# Changing a nanobody against an ABM domain-containing protein

The target, an ABM domain-containing protein from the Rhizobium/Agrobacterium group: MSITVVVSIKGTSVEKIREVATARPDLSEALGTLLKKHGVISHKRYHNGDDILDIDEWESEEGFQNFLTEARPLIDELARLRGSETPTDKVWFPL

The starting nanobody, numbered sequentially along its chain: QVQLVESGGGLVQPGGSLRLSCAASGFTDDILFMAWFRQAPGKEREGVSWLNSILGLETYVDSVKDRFTISRHNANNTVYLQMNMLKPEDTAIYYCAARDVRRVRGSLYDRDYWGQGTQVTVSS

Structure prediction before any mutation:
């Protein structure tokens, strides 16, 4: 069953994300690769100036949880490089 | 196979513009990562611009920021590099690169592909 995951990343900006991605393209590629590996369907990103909101569609909750497990070191390093809080997640199920 | 074929290089005056094209063939869907690299005479190959389709990111090295634009035309699987305000320092062979990432029967396969390059010469 597909799911929606709402990801909140506080304390960062689009420009900071792009700076990190330019300095460390290997990390951005690794993250994208793990998303694909575990069955992300789509990734949409929004900002409000200070914070980032992602609305992600996943093939399954199991895939999402397996992604989190494998990607933990990468997620933490990206947060460190951005100087931002670790992302928080909220899982939503279709009606 | 995926094949990448660059075109659009040439000789241009400083301040001029060129549009490089990278035609990709033989892929079935989702090339997640496309990039442009360049190699000037006597220098190492360097990244210029990256397109990360799964994350929705277009990024550029500082030396080309605001002058170069990477884009993708999904209908024909072509990636472009629009190069404006060209400088002699931009003279190089430009390479298109792609990383193809696929899931097949629960397994992940990835492979990098490179074009043969297209020469850009900016001379006063």
């Amino acid at each position: 069953m597909s799911i929606t995951v709402v990801v909140s990343i506080k304390g960062t900006s689009v420009e900071k994300i792009r700076e990190v991605a330019t300095a460390r393209p290997d990390l951005s590629e690794a993250l994208g690769t793990l998303l694909k590996k575990h069955g992300v369907i789509s990734h949409k990103r929004y900002h409000n100036g200070d914070d980032i909101l992602d609305i992600d569609e996943w093939e399954s909750e199991e895939g999402f949880q397996n992604f989190l497990t494998e990607a933990r070191p990468l997620i933490d390093e990206l947060a460190r490089l951005r100087g931002s809080e670790t992302p928080t997640d909220k899982v939503w199920f279709p009606l | 196979q995926v094949q990448l074929v660059e075109s659009g290089g040439g000789l241009v005056q400083p301040g001029g513009s060129l549009r490089l094209s990278c035609a990709a063939s033989g892929f079935t869907d989702d090339i997640l990562f496309m990039a442009w690299f360049r190699q000037a005479p006597g220098k190492e190959r360097e990244g210029v611009s990256w397109l990360n389709s799964i994350l929705g990111l277009e990024t550029y090295v500082d030396s080309v920021k605001d002058r170069f634009t990477i884009s993708r035309h999904n209908a024909n699987n072509t990636v472009y590099l629009q190069m404006n305000m060209l400088k002699p320092e931009d003279t190089a062979i430009y390479y298109c690169a792609a990383r193809d990432v696929r899931r097949v029967r629960g397994s992940l396969y990835d492979r990098d592909y490179w074009g043969q390059g297209t020469q850009v010469t900016v001379s006063s």

All structures and effects on binding described here come from computer predictions, not from laboratory measurements.

## Trial 1: What does tryptophan in place of the binder's Phe33 do?

The predicted effect is strongly negative. Phe33, in CDR1, rests against the target's Glu29 and Gly32, but with tryptophan the model cannot place the binder reliably. Glycine leaves a flat patch on a helix that suits a phenyl ring, and the larger indole may not fit.

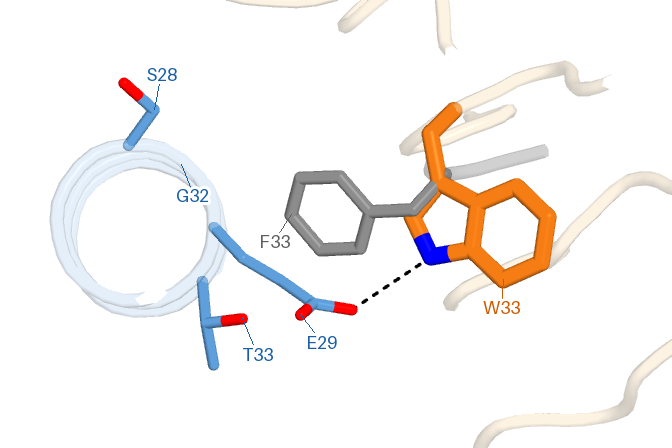
Tryptophan in place of Phe33 near the target's Glu29, Gly32 and Thr33, with the old side chain gray, the new one orange and target residues blue. Only one of the repeated predictions is pictured each time, with dashes for its possible hydrogen bonds; only those that persist from model to model count as bonds in the text.

## Trial 2: What about glutamine in place of Asp30, histidine in place of Ile54 and leucine in place of Arg103?

Together they have a large negative predicted effect. Asp30 (CDR1) has no lasting contact, while Ile54 (CDR2) lies against the target's Gly32, Lys36 and Val40. Arg103 (CDR3) touches the target's Lys36 and Lys37, hydrogen-bonds to the Lys37 backbone and forms a salt bridge with its Glu59. The variant has no dependable pose, and no single change can be blamed.

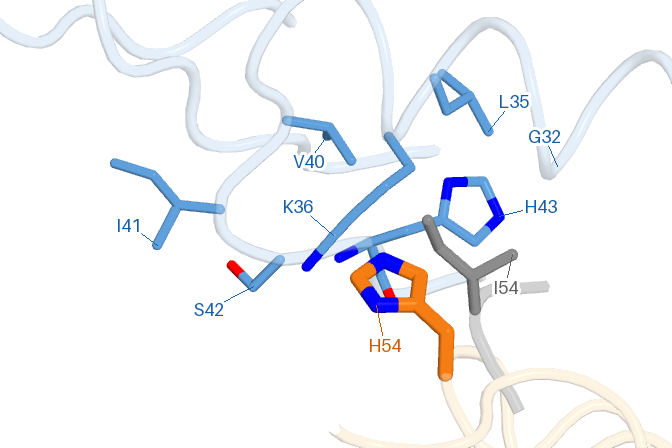
Histidine in place of Ile54, laid onto the earlier pose, near the target's Gly32, Lys36 and Val40.

## Trial 3: How does histidine in place of Phe33 fare?

Its predicted effect is sharply negative. Histidine keeps the ring's contacts and adds hydrogen bonds to the target's Glu29 backbone and Thr33. However, the binder's Leu32 and Arg103 lose the target's Lys36, and Ile54 loses the target's Val40. The new bonds may not repay the cost of burying a polar ring.

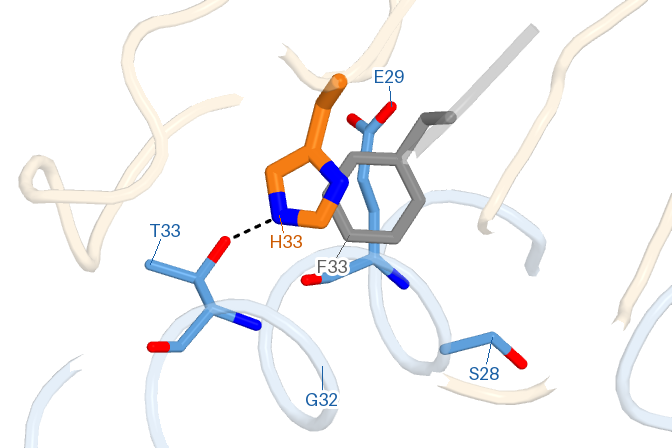
Histidine in place of Phe33, near the target's Glu29, Gly32 and Thr33.

## Trial 4: What follows from glutamine in place of Phe33, glutamate in place of Thr59 and histidine in place of Arg103?

The combined predicted effect is heavily negative, and no trustworthy pose emerges. The changes remove the CDR1 ring, put a charge where CDR2's Thr59 meets the target's Arg18, and take away Arg103's long, positive side chain. Their contributions cannot be separated.

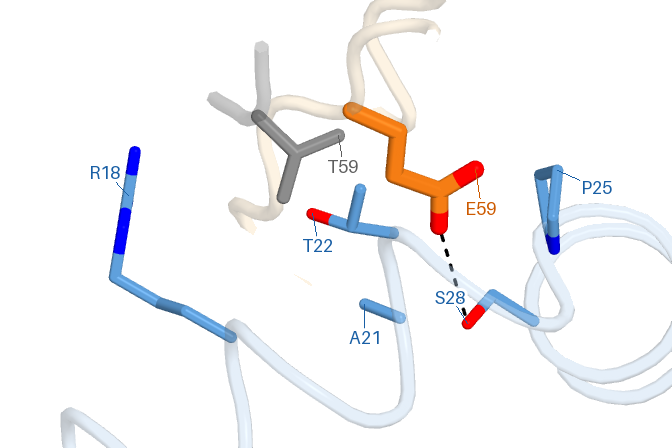
Glutamate in place of Thr59, near the target's Arg18, Ala21 and Thr22.

## Trial 5: What happens with phenylalanine in place of Leu57?

The predicted effect is negative by a wide margin. Leu57, in CDR2, only grazes the target's Ile17, Arg18 and Ala21. Phenylalanine settles against Ala21, while the binder's Arg103 loses the target's Lys36. These small differences do not explain so large a drop.

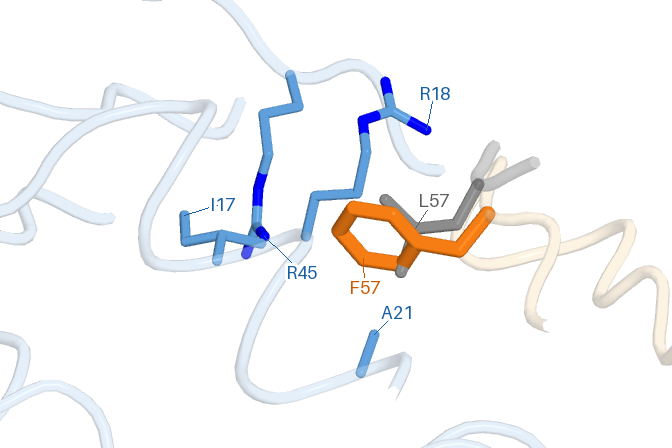
Phenylalanine in place of Leu57, near the target's Ile17, Arg18 and Ala21.

## Trial 6: What does proline in place of Asp110 do?

A large negative effect is predicted. Neither residue at this CDR3 position holds a contact with the target, yet Ile54 loses the target's Val40 and Arg103 loses its Lys36. Proline restricts the backbone and lacks an amide hydrogen, so it may act by distorting the loop.

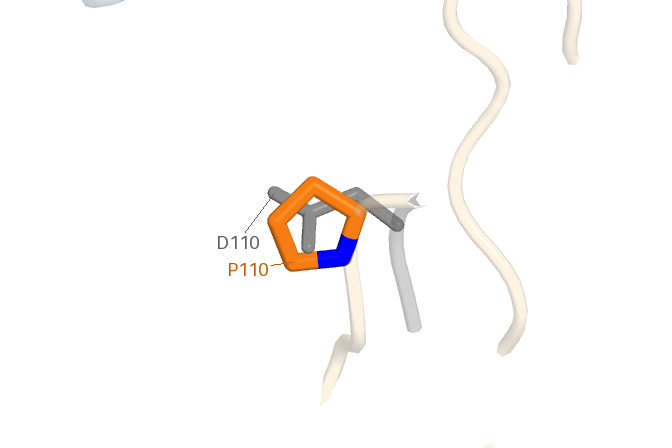
Proline in place of Asp110, with no target residue close enough to be drawn.

## Trial 7: How does isoleucine in place of Leu57 fare?

Here the predicted effect is strongly negative. Leucine's light touch on the target gives way to an uncertain pose. Isoleucine is equally large and similarly hydrophobic but branches closer to the backbone, which suggests that shape matters at this position.

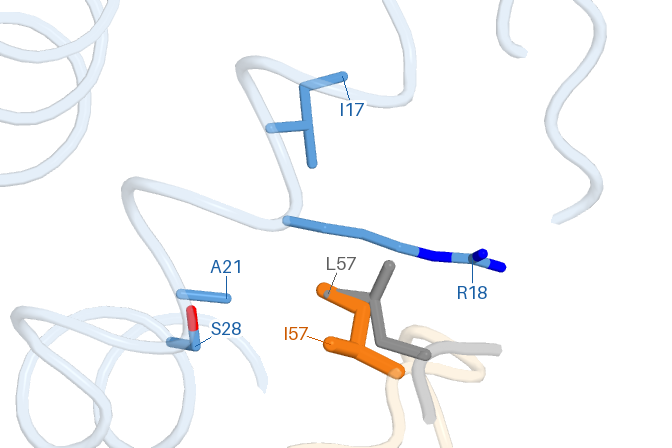
Isoleucine in place of Leu57, near the target's Ile17, Arg18 and Ala21.

## Trial 8: What about aspartate in place of Asn52?

The change has a large negative predicted effect. Asn52, in CDR2, hydrogen-bonds to the backbone of the target's Ser28, whereas the aspartate variant finds no reliable placement. Aspartate lacks the amide's hydrogen-bond donor and brings a negative charge near the target's Glu29, and either could be responsible.

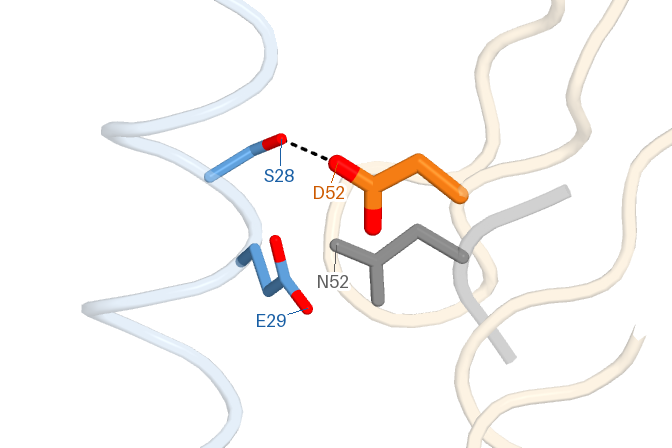
Aspartate in place of Asn52, near the target's Ser28 and Glu29.

## Trial 9: What comes of threonine in place of Val101?

The effect predicted is deeply negative. Val101, in CDR3, leans on the target's Lys36, and with threonine the pose becomes doubtful. Threonine has nearly the same shape but trades a methyl for a hydroxyl, probably a poorer partner for lysine's hydrocarbon stem.

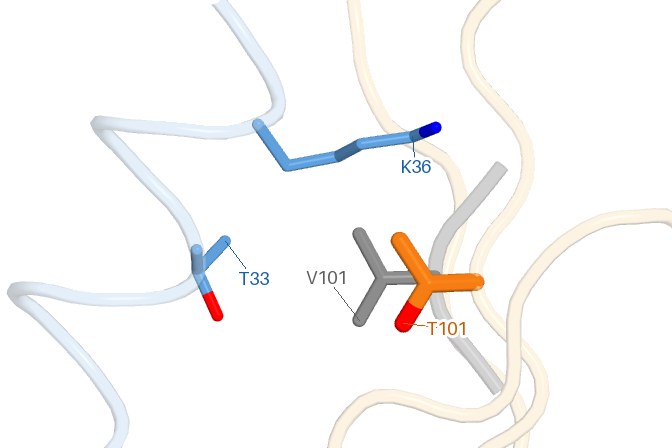
Threonine in place of Val101, near the target's Thr33 and Lys36.

## Trial 10: What does valine in place of Trp50 do?

Its predicted effect is large and negative. Trp50, in CDR2, lies against the target's Pro25, while the valine variant cannot be positioned with confidence. Aromatic faces stack well on proline rings, and valine is probably too short to supply that surface.

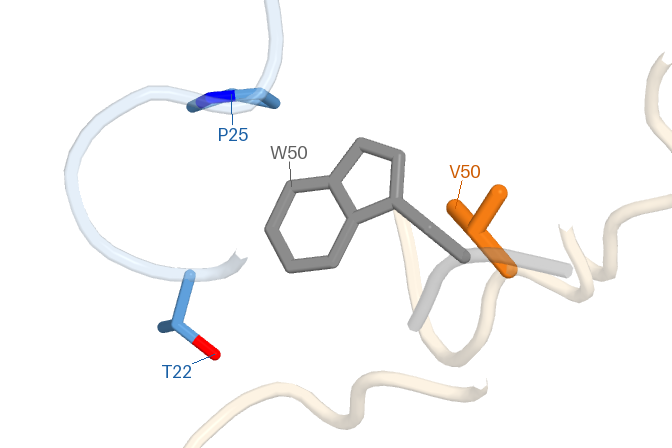
Valine in place of Trp50, near the target's Thr22 and Pro25.

## Trial 11: What happens with histidine in place of Leu57?

The predicted effect is severely negative, with no dependable pose. Aromatic, beta-branched and polar replacements have now all done much worse than leucine. Its faint target contacts do not explain this, so it may help to shape CDR2 itself.

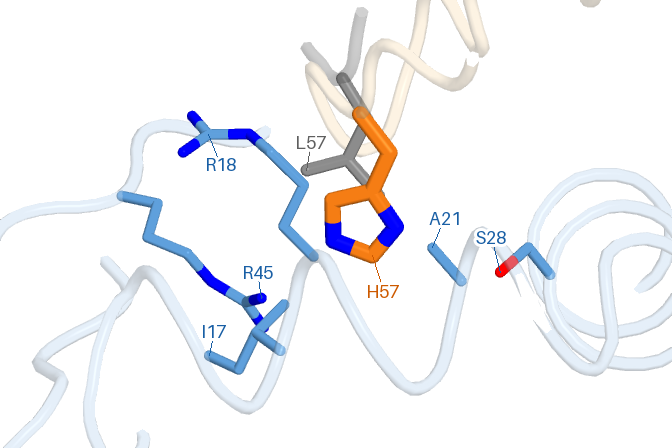
Histidine in place of Leu57, near the target's Ile17, Arg18 and Ala21.

## Trial 12: How does aspartate in place of Thr59 fare?

The predicted effect is negative. Threonine touches the target's Arg18, but aspartate makes no lasting contact despite its complementary charge, and the binder shifts. The binder's Asp29 now meets the target's Ile41, and its Asp30 makes backbone hydrogen bonds with the target's Lys36 and Ile41. Meanwhile Trp50, Asn52 and Ile54 lose the target's Pro25, Ser28 and Lys36, respectively. The CDR1 gains apparently do not offset the CDR2 losses.

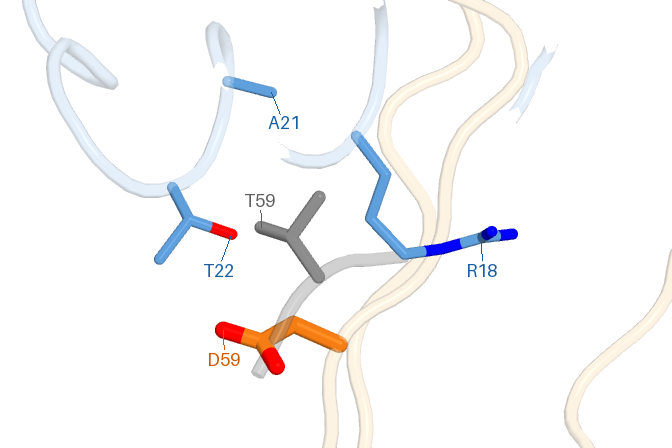
Aspartate in place of Thr59, near the target's Arg18, Ala21 and Thr22.

## Trial 13: What about glutamine in place of Val101?

A strongly negative effect is predicted, and the binder has no convincing placement. Glutamine is longer and more flexible than threonine, but both are polar. This supports the inference that the target's Lys36 prefers a nonpolar neighbor here.

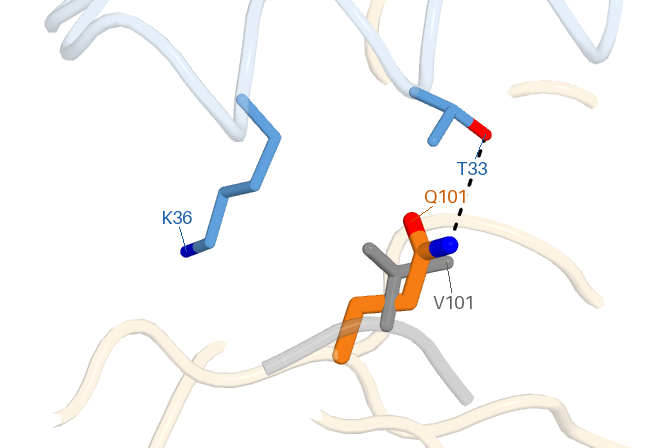
Glutamine in place of Val101, near the target's Thr33 and Lys36.

## Trial 14: What follows from glycine in place of Leu32, valine in place of Ile54 and lysine in place of Arg99?

Together their predicted effect is positive, and this variant replaces the starting design as the running best. Glycine gives up CDR1 Leu32's contact with the target's Lys36, which Arg103 also loses. Valine keeps the target's Gly32 and Lys36 and touches Leu35 instead of Val40. In CDR3, lysine preserves arginine's salt bridge with the target's Glu29. Smaller side chains may let the binder seat more comfortably, but no one change can be credited.

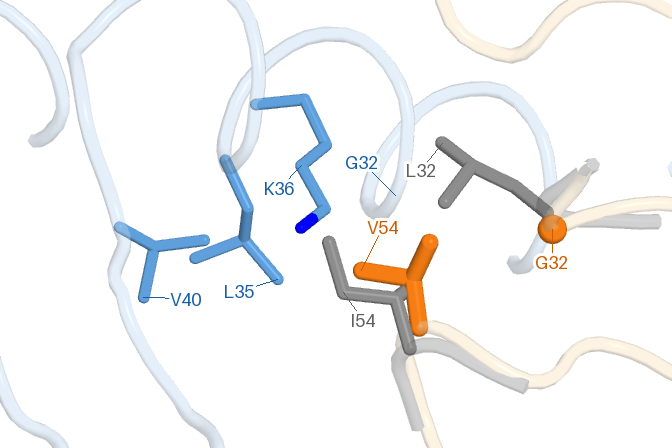
Valine in place of Ile54 and glycine in place of Leu32, near the target's Gly32, Leu35, Lys36 and Val40.

## Trial 15: What about arginine in place of Val54, valine in place of Thr59 and valine in place of Arg102?

Against the new running best, the predicted effect is strongly negative. In that design, Thr59 rests on the target's Ala21 and Thr22, and Arg102 (CDR3) just brushes the target's Thr33. The variant has no reliable pose. A long, positive side chain at position 54 could be unwelcome beside the target's Lys36, though this trial does not isolate it.

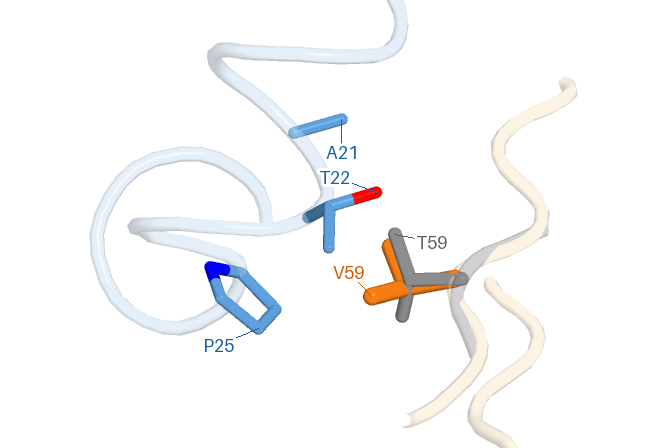
Valine in place of Thr59, laid onto the earlier pose, near the target's Ala21, Thr22 and Pro25.

## Trial 16: What does arginine in place of Leu108 do?

The predicted effect is positive, so the change joins the running best. By now Leu108, in CDR3, lies against the target's Pro25. Arginine keeps that contact and adds a hydrogen bond to the backbone of the target's Ala23. The binder's Arg103 also gains a backbone hydrogen bond with the target's Thr33, which Val104 now touches. Arginine probably suits this spot because its stem can pack while its tip donates hydrogen bonds.

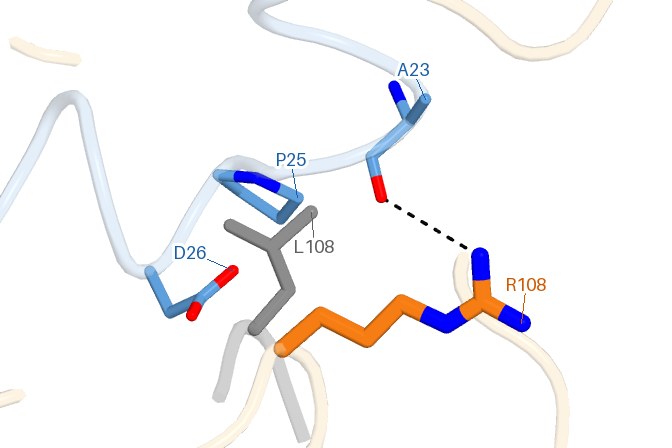
Arginine in place of Leu108, with the old binder laid onto the new pose, near the target's Ala23, Pro25 and Asp26.

## Trial 17: How does histidine in place of Phe33 fare in this running best?

Once more the predicted effect is large and negative. Histidine again hydrogen-bonds to the target's Glu29 backbone and Thr33, but it loses the target's Gly32, and Val54 loses the target's Lys36. In both backgrounds, the phenyl ring's nonpolar fit seems worth more than added hydrogen bonds.

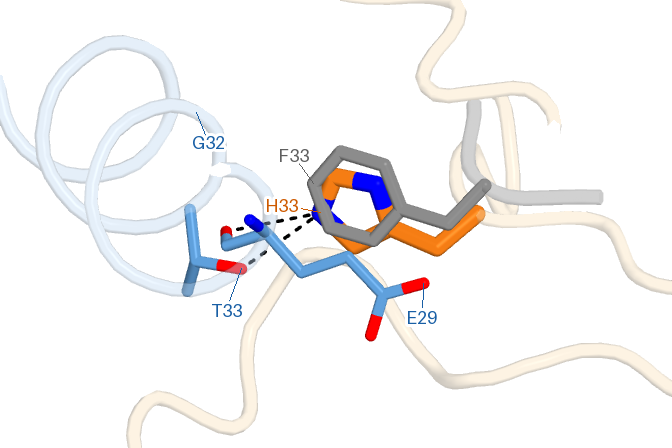
Histidine in place of Phe33, near the target's Glu29, Gly32 and Thr33.

## Trial 18: What happens with asparagine in place of Lys99?

This change has a positive predicted effect and is kept. In the running best, Lys99 merely lies against the target's Glu29, without its earlier salt bridge. Asparagine forms a hydrogen bond to that glutamate. A short, neutral donor may hold its position better than a flexible lysine.

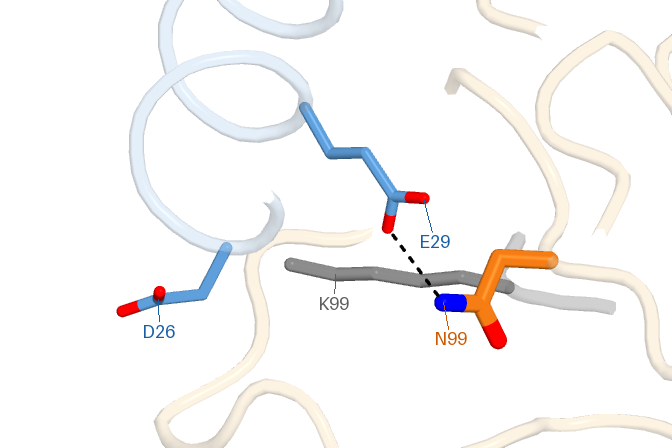
Asparagine in place of Lys99, near the target's Asp26 and Glu29.

## The best design overall

The design from trial 18 is predicted to be far better than the start, and its interface is modelled with confidence. It carries glycine in place of Leu32, valine in place of Ile54, asparagine in place of Arg99 and arginine in place of Leu108.

Its sequence: QVQLVESGGGLVQPGGSLRLSCAASGFTDDIGFMAWFRQAPGKEREGVSWLNSVLGLETYVDSVKDRFTISRHNANNTVYLQMNMLKPEDTAIYYCAANDVRRVRGSRYDRDYWGQGTQVTVSS

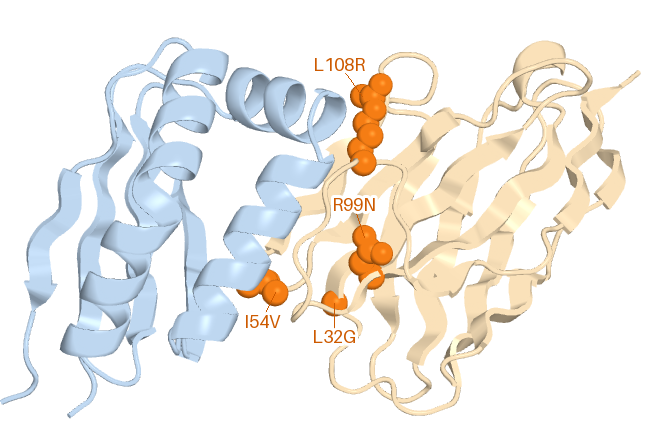
The whole final complex, with the target pale blue, the binder pale orange and the side chains that differ from the start as orange spheres.

## What this target wants from a binder

The predictions favor nonpolar side chains of the right size along a mostly helical site. The binder's Phe33 covers the target's Glu29 and Gly32, Trp50 meets Pro25, and Val54 and Val101 both lean on Lys36. The binder's Leu55, never varied, reaches the target's Ser28, Leu31 and His43.

They also favor well-placed polar groups. The binder's Asn52 and Arg108 hydrogen-bond to the target's backbone at Ser28 and Ala23, respectively. The target's Glu29 takes a hydrogen bond from Asn99 and a salt bridge from Arg111. Backbone hydrogen bonds from the binder's Tyr60 and Val101 reach the target's Thr22 and Thr33, respectively.

On the binder, the predictions argue against a larger or polar ring at position 33, a small residue at 50, aspartate at 52 or 59, and polar side chains at 101. They also favor keeping Leu57 and avoiding proline at 110, even though these positions have little or no contact with the target.